Side-chain swaps in a minibinder for PTS sugar transporter subunit IIB

The starting design is a helical minibinder of 91 residues that rests its first two helices against PTS sugar transporter subunit IIB from Bacillota. All structures and binding effects here are computed, so they are plausible estimates and not measurements.

Target sequence: MKILLVCAGGMSTSILMNKMKKYWASIEVPLDVEAVGLAEYNEHYQDFDVILIGPQVSYRQSMIEKETGKPCAAINSTDYALGNCDRIYEQVKTLYEEMENA

Starting design: NNYISEEFKEGMRMLGMVIMEFYEGVKELEDKLDKKELKKVKKDAEKSMQKWLEQFLEEVGNKKDFFNFLDELAKYLGIDKVVKKVKKKAN

Backbone model:
Amino acid sequence: MKILLVCAGGMSTSILMNKMKKYWASIEVPLDVEAVGLAEYNEHYQDFDVILIGPQVSYRQSMIEKETGKPCAAINSTDYALGNCDRIYEQVKTLYEEMENA
Amino acid sequence: NNYISEEFKEGMRMLGMVIMEFYEGVKELEDKLDKKELKKVKKDAEKSMQKWLEQFLEEVGNKKDFFNFLDELAKYLGIDKVVKKVKKKAN
Repeated sequence: MKILLVCAGGMSTSILMNKMKKYWASIEVPLDVEAVGLAEYNEHYQDFDVILIGPQVSYRQSMIEKETGKPCAAINSTDYALGNCDRIYEQVKTLYEEMENA
Repeated sequence: NNYISEEFKEGMRMLGMVIMEFYEGVKELEDKLDKKELKKVKKDAEKSMQKWLEQFLEEVGNKKDFFNFLDELAKYLGIDKVVKKVKKKAN
């Protein structure tokens, strides 16, 4: 899975990405995840399949969707805060289904 | 506050970081947007923070501890207005 996480740079992003890497490894699914900021996602999105949007930058979701043309989802606030990677994984699966049916 | 689960405590630490990061996102755009656009983005970020906190409140089991945490953050982050709006919707 190739996922671009759009967020504001910070410790919350690093914590979530580490939890995601552990969870994907535990279910034996290959993961390539990169985190970028609002100033940078336009330079990076093309190498990724789907976009997850952190709650701290969700106010830019419509712009990110318009500029990238990629399947995007904002991570639920509780799932982000608690690192509910099983629920985040299901969001990613839905994005991949949207990509395949487009 | 007598007892708070470890999951709730971890969630509260993450929430504090995310609140600060709403403003870091606005900062990342300072060189790309003019003054008028930045004012609108900051307003949108504050509305997004309010909605995010309201969603978290609906899923958290201990509203008293959540409000106490928000009151502490308001002292440091200048978010008194957002915190008041979140508390108003809860009542």

On the binder's first helix, Met14, Met17 and Val18 cover a largely nonpolar target patch that includes Met11, Ile15, Tyr80 and Ala81. Binder Glu21 hydrogen bonds to the target backbone at Met11 and Ser12, and to the Ser12 and Gln56 side chains. Binder Phe22, Val41, Ala45 and Ser48 gather around target Tyr59, while the second helix continues past target Ser77 and Thr78. Each design below is made from the template, meaning the best design so far.

Does the binder bind better with glutamate 7 to isoleucine and glutamate 21 to serine?

Result: No, predicted binding is worse. Glu7 only grazes target Leu82, whereas Glu21 bonds to target Met11, Ser12 and Gln56. The design yields no reliable placement on the target. Serine may be too short to keep those bonds, though the two swaps are not separated here.

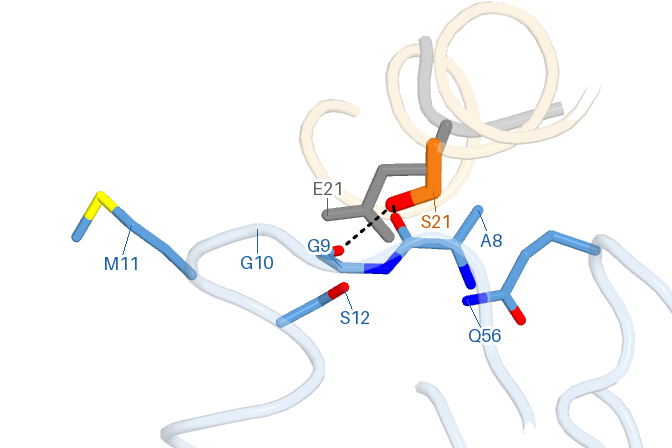
Glutamate 21 to serine near target Met11, Ser12 and Gln56, with the old side chain gray, the new one orange and target residues blue. Throughout, dashed lines are the polar contacts of just the one model drawn; a bond that most other predictions lack is treated as absent in the text.

Would glutamate 7 to methionine be expected to raise or lower binding?

Result: Neither; binding is likely unchanged. Like glutamate, methionine at this first-helix position only brushes target Leu82, so its greasier side chain appears to find little to bury against.

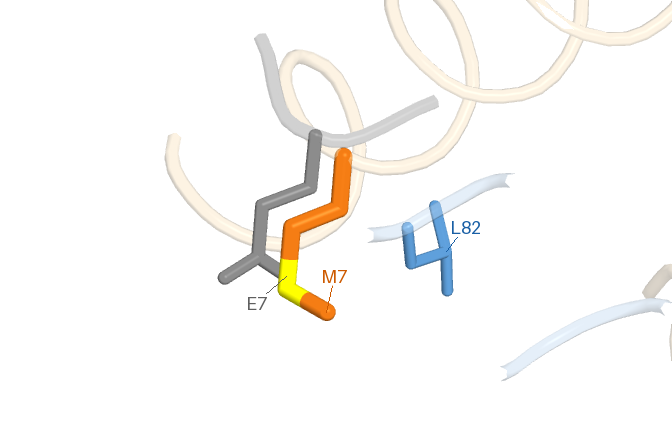
Glutamate 7 to methionine beside target Leu82.

Is alanine 45 to isoleucine with phenylalanine 56 to tyrosine a gain or a loss?

Result: Seemingly a loss in predicted binding. On the template's second helix, Ala45 lies against target Tyr59, and Phe56 against target Thr78 and Ala81. Both swaps add bulk, so crowding is plausible, but there is no dependable model of the complex to show where.

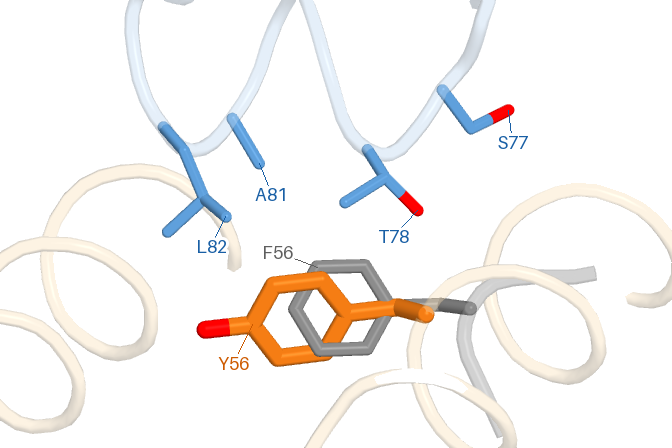
Phenylalanine 56 to tyrosine near target Thr78, Ala81 and Leu82.

Does glutamate 10 to lysine with methionine 14 to isoleucine enhance affinity over the template?

Result: No, predicted affinity is comparable. Lys10 gives up the salt bridge to target Lys19. Ile14 loses target Ser12 but keeps Ile15, Tyr80 and Ala81, and binder Val18 picks up target Pro55. The salt bridge appears dispensable in this setting.

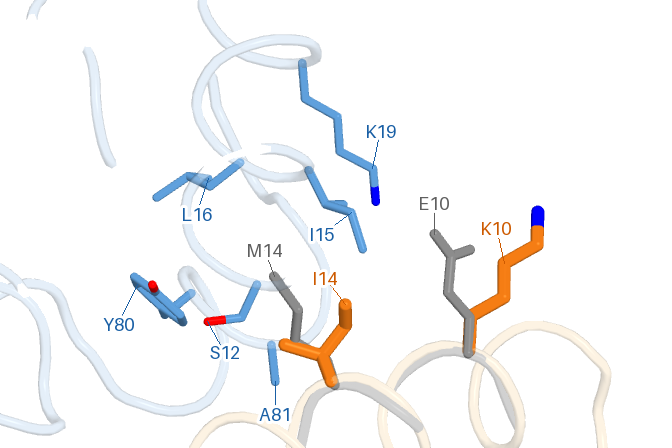
Glutamate 10 to lysine and methionine 14 to isoleucine near target Ile15, Lys19, Tyr80 and Ala81.

Do serine 48 to glutamate and tryptophan 52 to glutamine make this a weaker binder?

Result: Not weaker; it is predicted to be stronger, and becomes the template. Position 48 trades contact with target Tyr59 for a hydrogen bond to Ser58. Gln52 keeps tryptophan's contacts with target Pro55 and Ser77, and adds hydrogen bonds to Ser58, Ser77 and the Pro55 backbone. Binder Gln55 loses its bond to target Ser77, and binder Phe56 leaves target Ala81. Polar side chains seem to suit this hydroxyl-bearing surface, though neither swap can take sole credit.

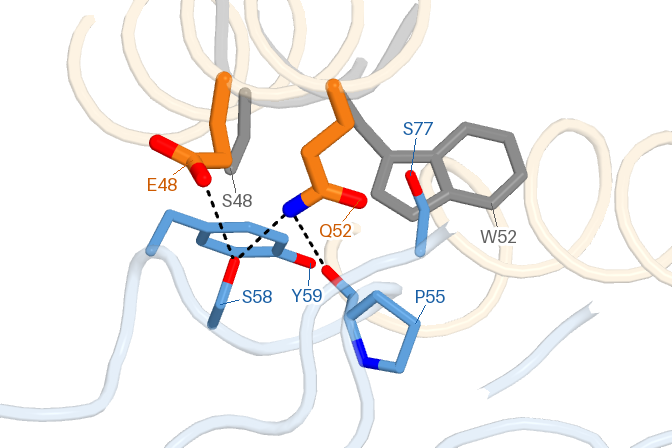
Serine 48 to glutamate and tryptophan 52 to glutamine near target Pro55, Ser58, Tyr59 and Ser77.

Does leucine 29 to glutamate reduce the binder's hold on the target?

Result: Yes, the predicted hold is reduced. Leu29, late in the first helix, rests against target Leu38 and Arg60. Glutamate might in principle pair with the arginine, but no convincing bound arrangement emerges. In this template, the lost nonpolar contact may outweigh any charge attraction.

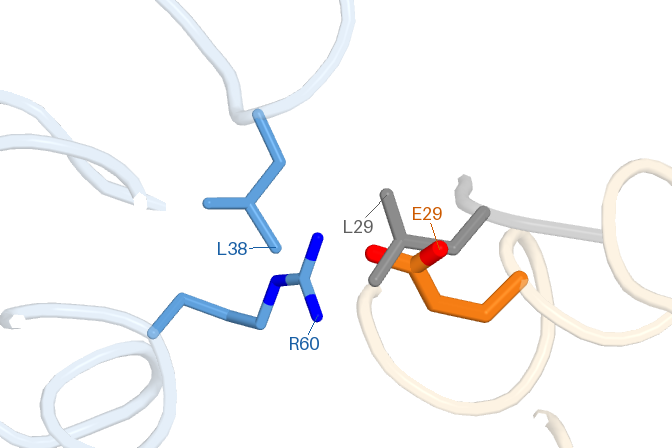
Leucine 29 to glutamate, laid onto the template's pose, near target Leu38 and Arg60.

Does the binder bind better with glutamate 28 to tyrosine?

Result: No, predicted binding is about the same. A hydrogen bond to the backbone of target Leu38 gives way to packing against Leu38 and Ala39. Binder Val18 and Phe22 also shed some contacts, so gains and losses may cancel.

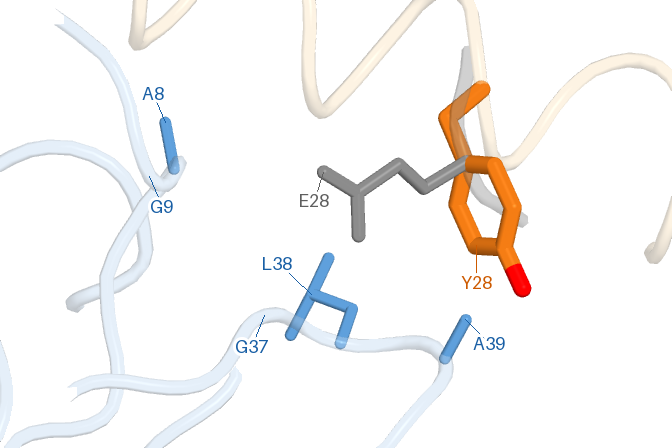
Glutamate 28 to tyrosine near target Gly37, Leu38 and Ala39.

Would methionine 14 to valine be expected to raise or lower binding?

Result: Neither; no real change is expected. Valine still reaches target Ile15 and Ala81 but no longer Ser12 or Tyr80. As with isoleucine, a shorter nonpolar side chain seems sufficient here.

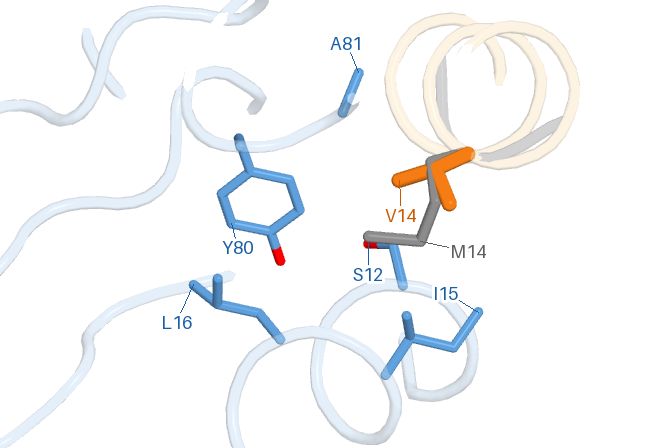
Methionine 14 to valine near target Ser12, Ile15, Tyr80 and Ala81.

Is methionine 17 to valine with valine 41 to aspartate a gain or a loss?

Result: Seemingly a large loss in predicted binding, with no trustworthy fit to the target. In the template, Met17 spans target Met11, Ser12 and Ile15, and Val41 touches target Tyr59. One swap shortens a nonpolar side chain and the other introduces a charge, so both patches may suffer.

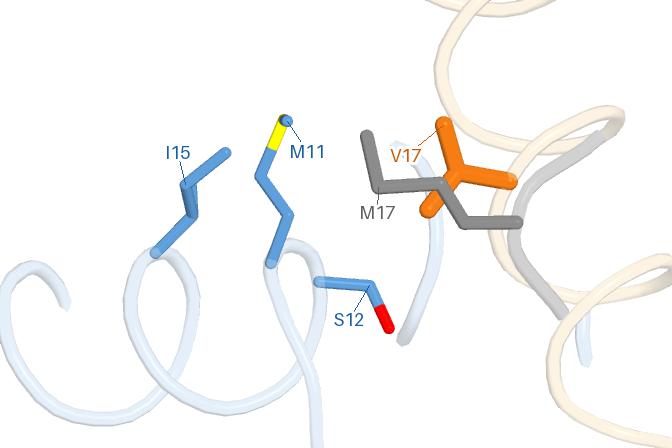
Methionine 17 to valine near target Met11, Ser12 and Ile15.

Does valine 41 to aspartate alone enhance affinity?

Result: No, predicted affinity is diminished, and the binder's position is uncertain. Aspartate is costly to shield from water and probably a poor replacement for valine against target Tyr59. The loss is smaller than in the previous design, suggesting that shortening Met17 adds harm there.

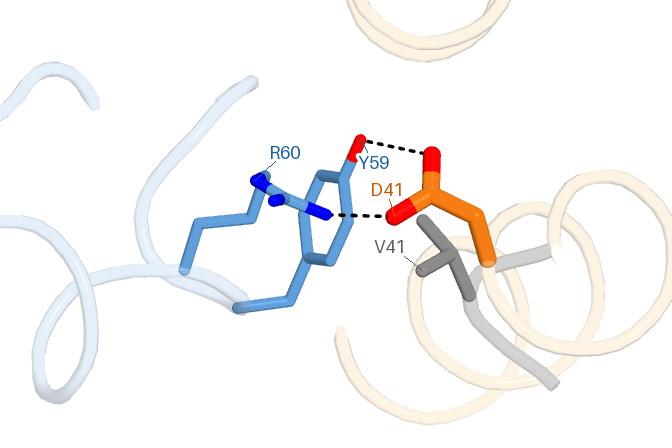
Valine 41 to aspartate near target Tyr59 and Arg60.

Does glutamate 21 to glutamine make this a weaker binder?

Result: Yes, it is predicted to be far weaker, with no settled binding position. Template Glu21 nestles against target Ala8 and Gly9 and hydrogen bonds to Ser12 and Gln56. Glutamine has nearly the same shape but no charge. Target Met11 and Ser12 lie at the start of a helix, where free backbone NH groups often welcome an anion, so the negative charge probably matters.

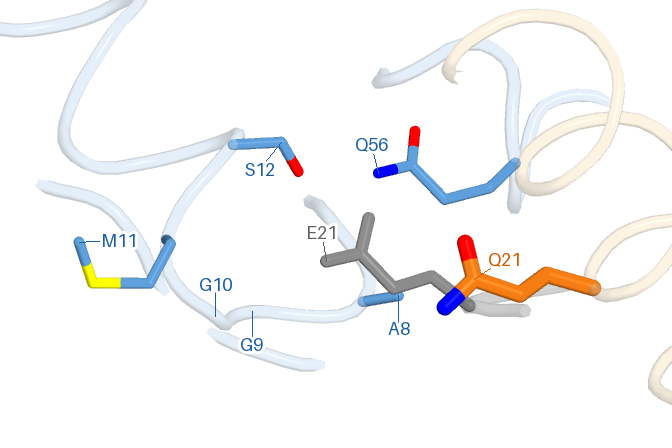
Glutamate 21 to glutamine near target Ala8, Gly9, Ser12 and Gln56.

Do phenylalanine 22 to leucine and phenylalanine 56 to alanine reduce the binder's hold?

Result: Yes, the modelled hold is greatly reduced. Phe22 lies against target Pro55, Gln56 and Tyr59, and Phe56 against target Thr78. Removing both rings plausibly thins the packing from both helices, but no credible complex results and the blame cannot be divided.

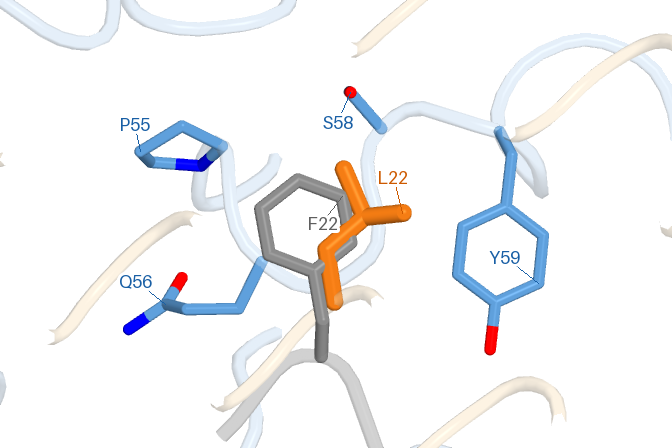
Phenylalanine 22 to leucine near target Pro55, Gln56 and Tyr59.

Does the binder bind better with glutamate 28 to serine?

Result: No, computed binding is about the same. Serine loses the bond to the backbone of target Leu38 and merely skims Leu38 and Ala39. Since tyrosine is also tolerated, position 28 seems to contribute little.

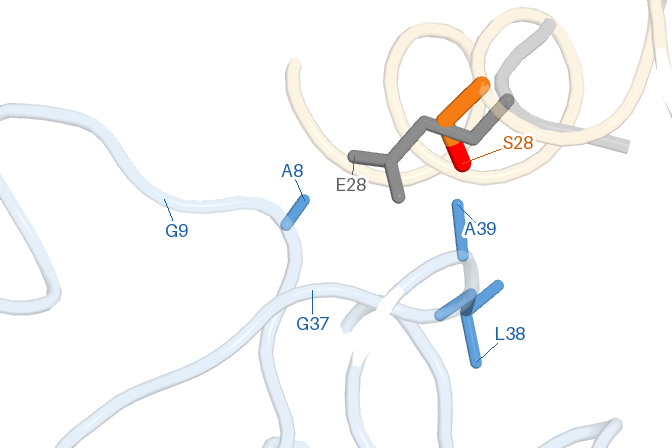
Glutamate 28 to serine near target Gly37, Leu38 and Ala39.

Would glutamate 21 to arginine with phenylalanine 22 to arginine be expected to raise or lower binding?

Result: Lower it, most likely, and by a lot. The design cannot be placed with confidence. One swap reverses the charge facing target Ser12, and the other puts a charge where a ring meets target Pro55 and Tyr59. The glutamine design suggests that losing Glu21 could alone account for this.

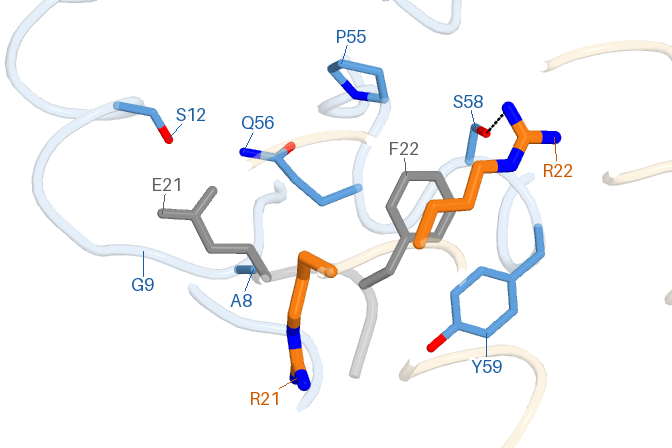
Glutamate 21 to arginine and phenylalanine 22 to arginine near target Ser12, Pro55, Gln56 and Tyr59.

Is glutamate 7 to lysine a gain or a loss?

Result: Seemingly a gain in predicted binding, and Lys7 joins the template. Where glutamate hardly reaches target Leu82, lysine lies against it and hydrogen bonds to Asn84. Binder Glu48 also settles against target Ser58. Methionine brings no gain here, so lysine's charged tip may be the useful difference.

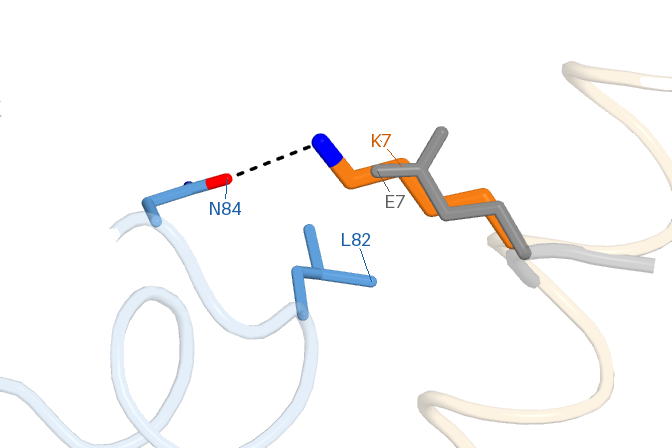
Glutamate 7 to lysine near target Leu82 and Asn84.

Does phenylalanine 22 to methionine with glutamine 55 to glutamate enhance affinity?

Result: Yes, predicted affinity is enhanced, and both swaps enter the template. Met22 keeps the packing against target Gln56 and Tyr59, without the Pro55 contact or the backbone bond to Tyr59. Position 55, previously only skirting the target, now hydrogen bonds to its Asn76. Binder Phe8 gains target Leu82 and binder Glu48 gains target Tyr59, while binder Met17 and Glu21 lose some packing. The benefit could come from either swap or both.

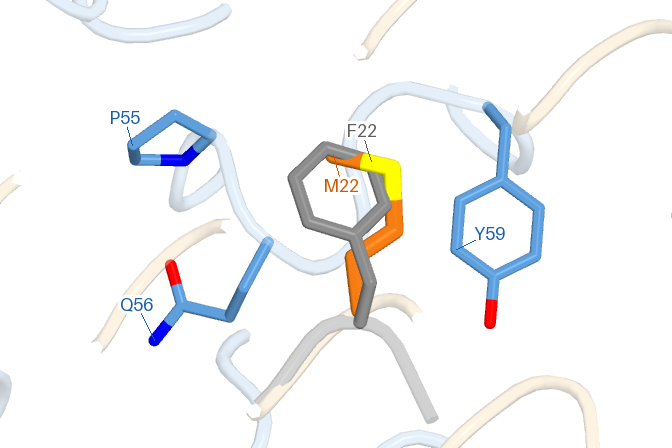
Phenylalanine 22 to methionine near target Pro55, Gln56 and Tyr59.

Do tyrosine 23 to alanine and leucine 29 to glutamate make this a weaker binder?

Result: Not weaker, just equivalent in the prediction. Position 23 has no lasting target contact either way. Leu29 by now only grazes target Tyr59, whereas Glu29 hydrogen bonds to it and forms a salt bridge with target Arg60. Binder Lys7 loses its bond to target Asn84. Glutamate may cost less than before because leucine has less packing to lose, though the accompanying swap could also matter.

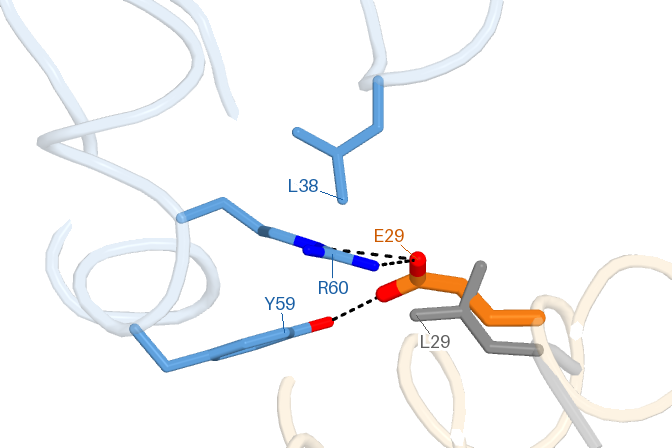
Leucine 29 to glutamate near target Leu38, Tyr59 and Arg60.

Do isoleucine 4 to valine and the binder's own leucine 38 to glutamine reduce its hold?

Result: No, the predicted hold is unaffected. Position 4 sits in a loop and position 38 in the second helix, and neither engages the target consistently before or after. The template stays as it is.

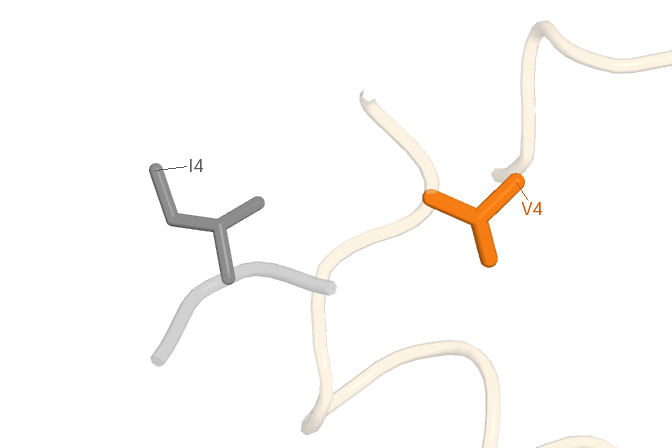
Isoleucine 4 to valine, with the old binder laid onto the new pose and no target residue close enough to draw.

Does the binder bind better with leucine 38 to glutamine and aspartate 65 to alanine?

Result: Yes, predicted binding is better, and both swaps are kept. Neither position 38 nor position 65, in the third helix, stays in touch with the target before or after. Binder Leu29 regains target Arg60, while binder Lys7 loses its bond to target Asn84. The contacts do not clearly explain the gain. The previous design points toward Ala65, but that swap is never tested alone.

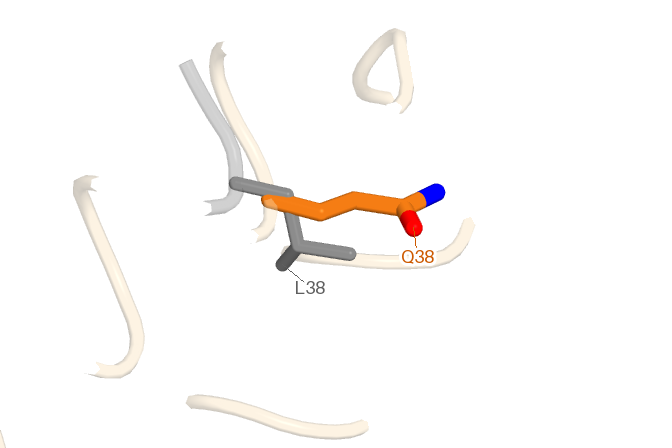
Binder leucine 38 to glutamine, with no target residue close enough to draw.

This last design is the best overall, with a confidently modelled interface and far better predicted binding than the start. It carries Lys7, Met22, Gln38, Glu48, Gln52, Glu55 and Ala65.

Final design: NNYISEKFKEGMRMLGMVIMEMYEGVKELEDKLDKKEQKKVKKDAEKEMQKQLEEFLEEVGNKKAFFNFLDELAKYLGIDKVVKKVKKKAN

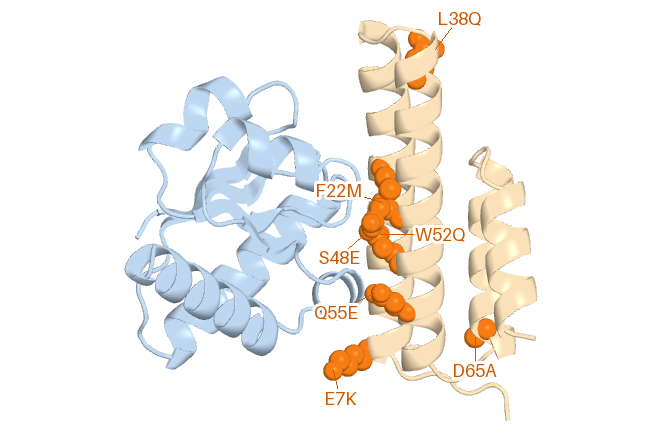
The final complex, with the target pale blue, the binder pale orange and side chains that differ from the start as orange spheres.

The predictions favor, above all, glutamate at binder position 21, facing the target backbone at Met11 and Ser12. Beside it they favor nonpolar side chains at 14, 17 and 18, with room for shorter ones at 14. Target Tyr59 seems best served by binder Met22, Val26, Val41 and a small Ala45. Along the second helix, the favored designs use Glu48 and Gln52 to hydrogen bond around target Ser58, carry glutamate at 55, and keep Phe56 against target Thr78. At the edge, they favor lysine at 7 beside target Leu82. Binder positions 10 and 28 appear tolerant, while the response at 29 depends on the surrounding design.

The predictions disfavor removing or reversing the charge at 21 and placing aspartate at 41. On the less direct evidence of paired swaps, they also disfavor shortening Met17, enlarging 45 and 56 together, and shrinking 22 and 56 together.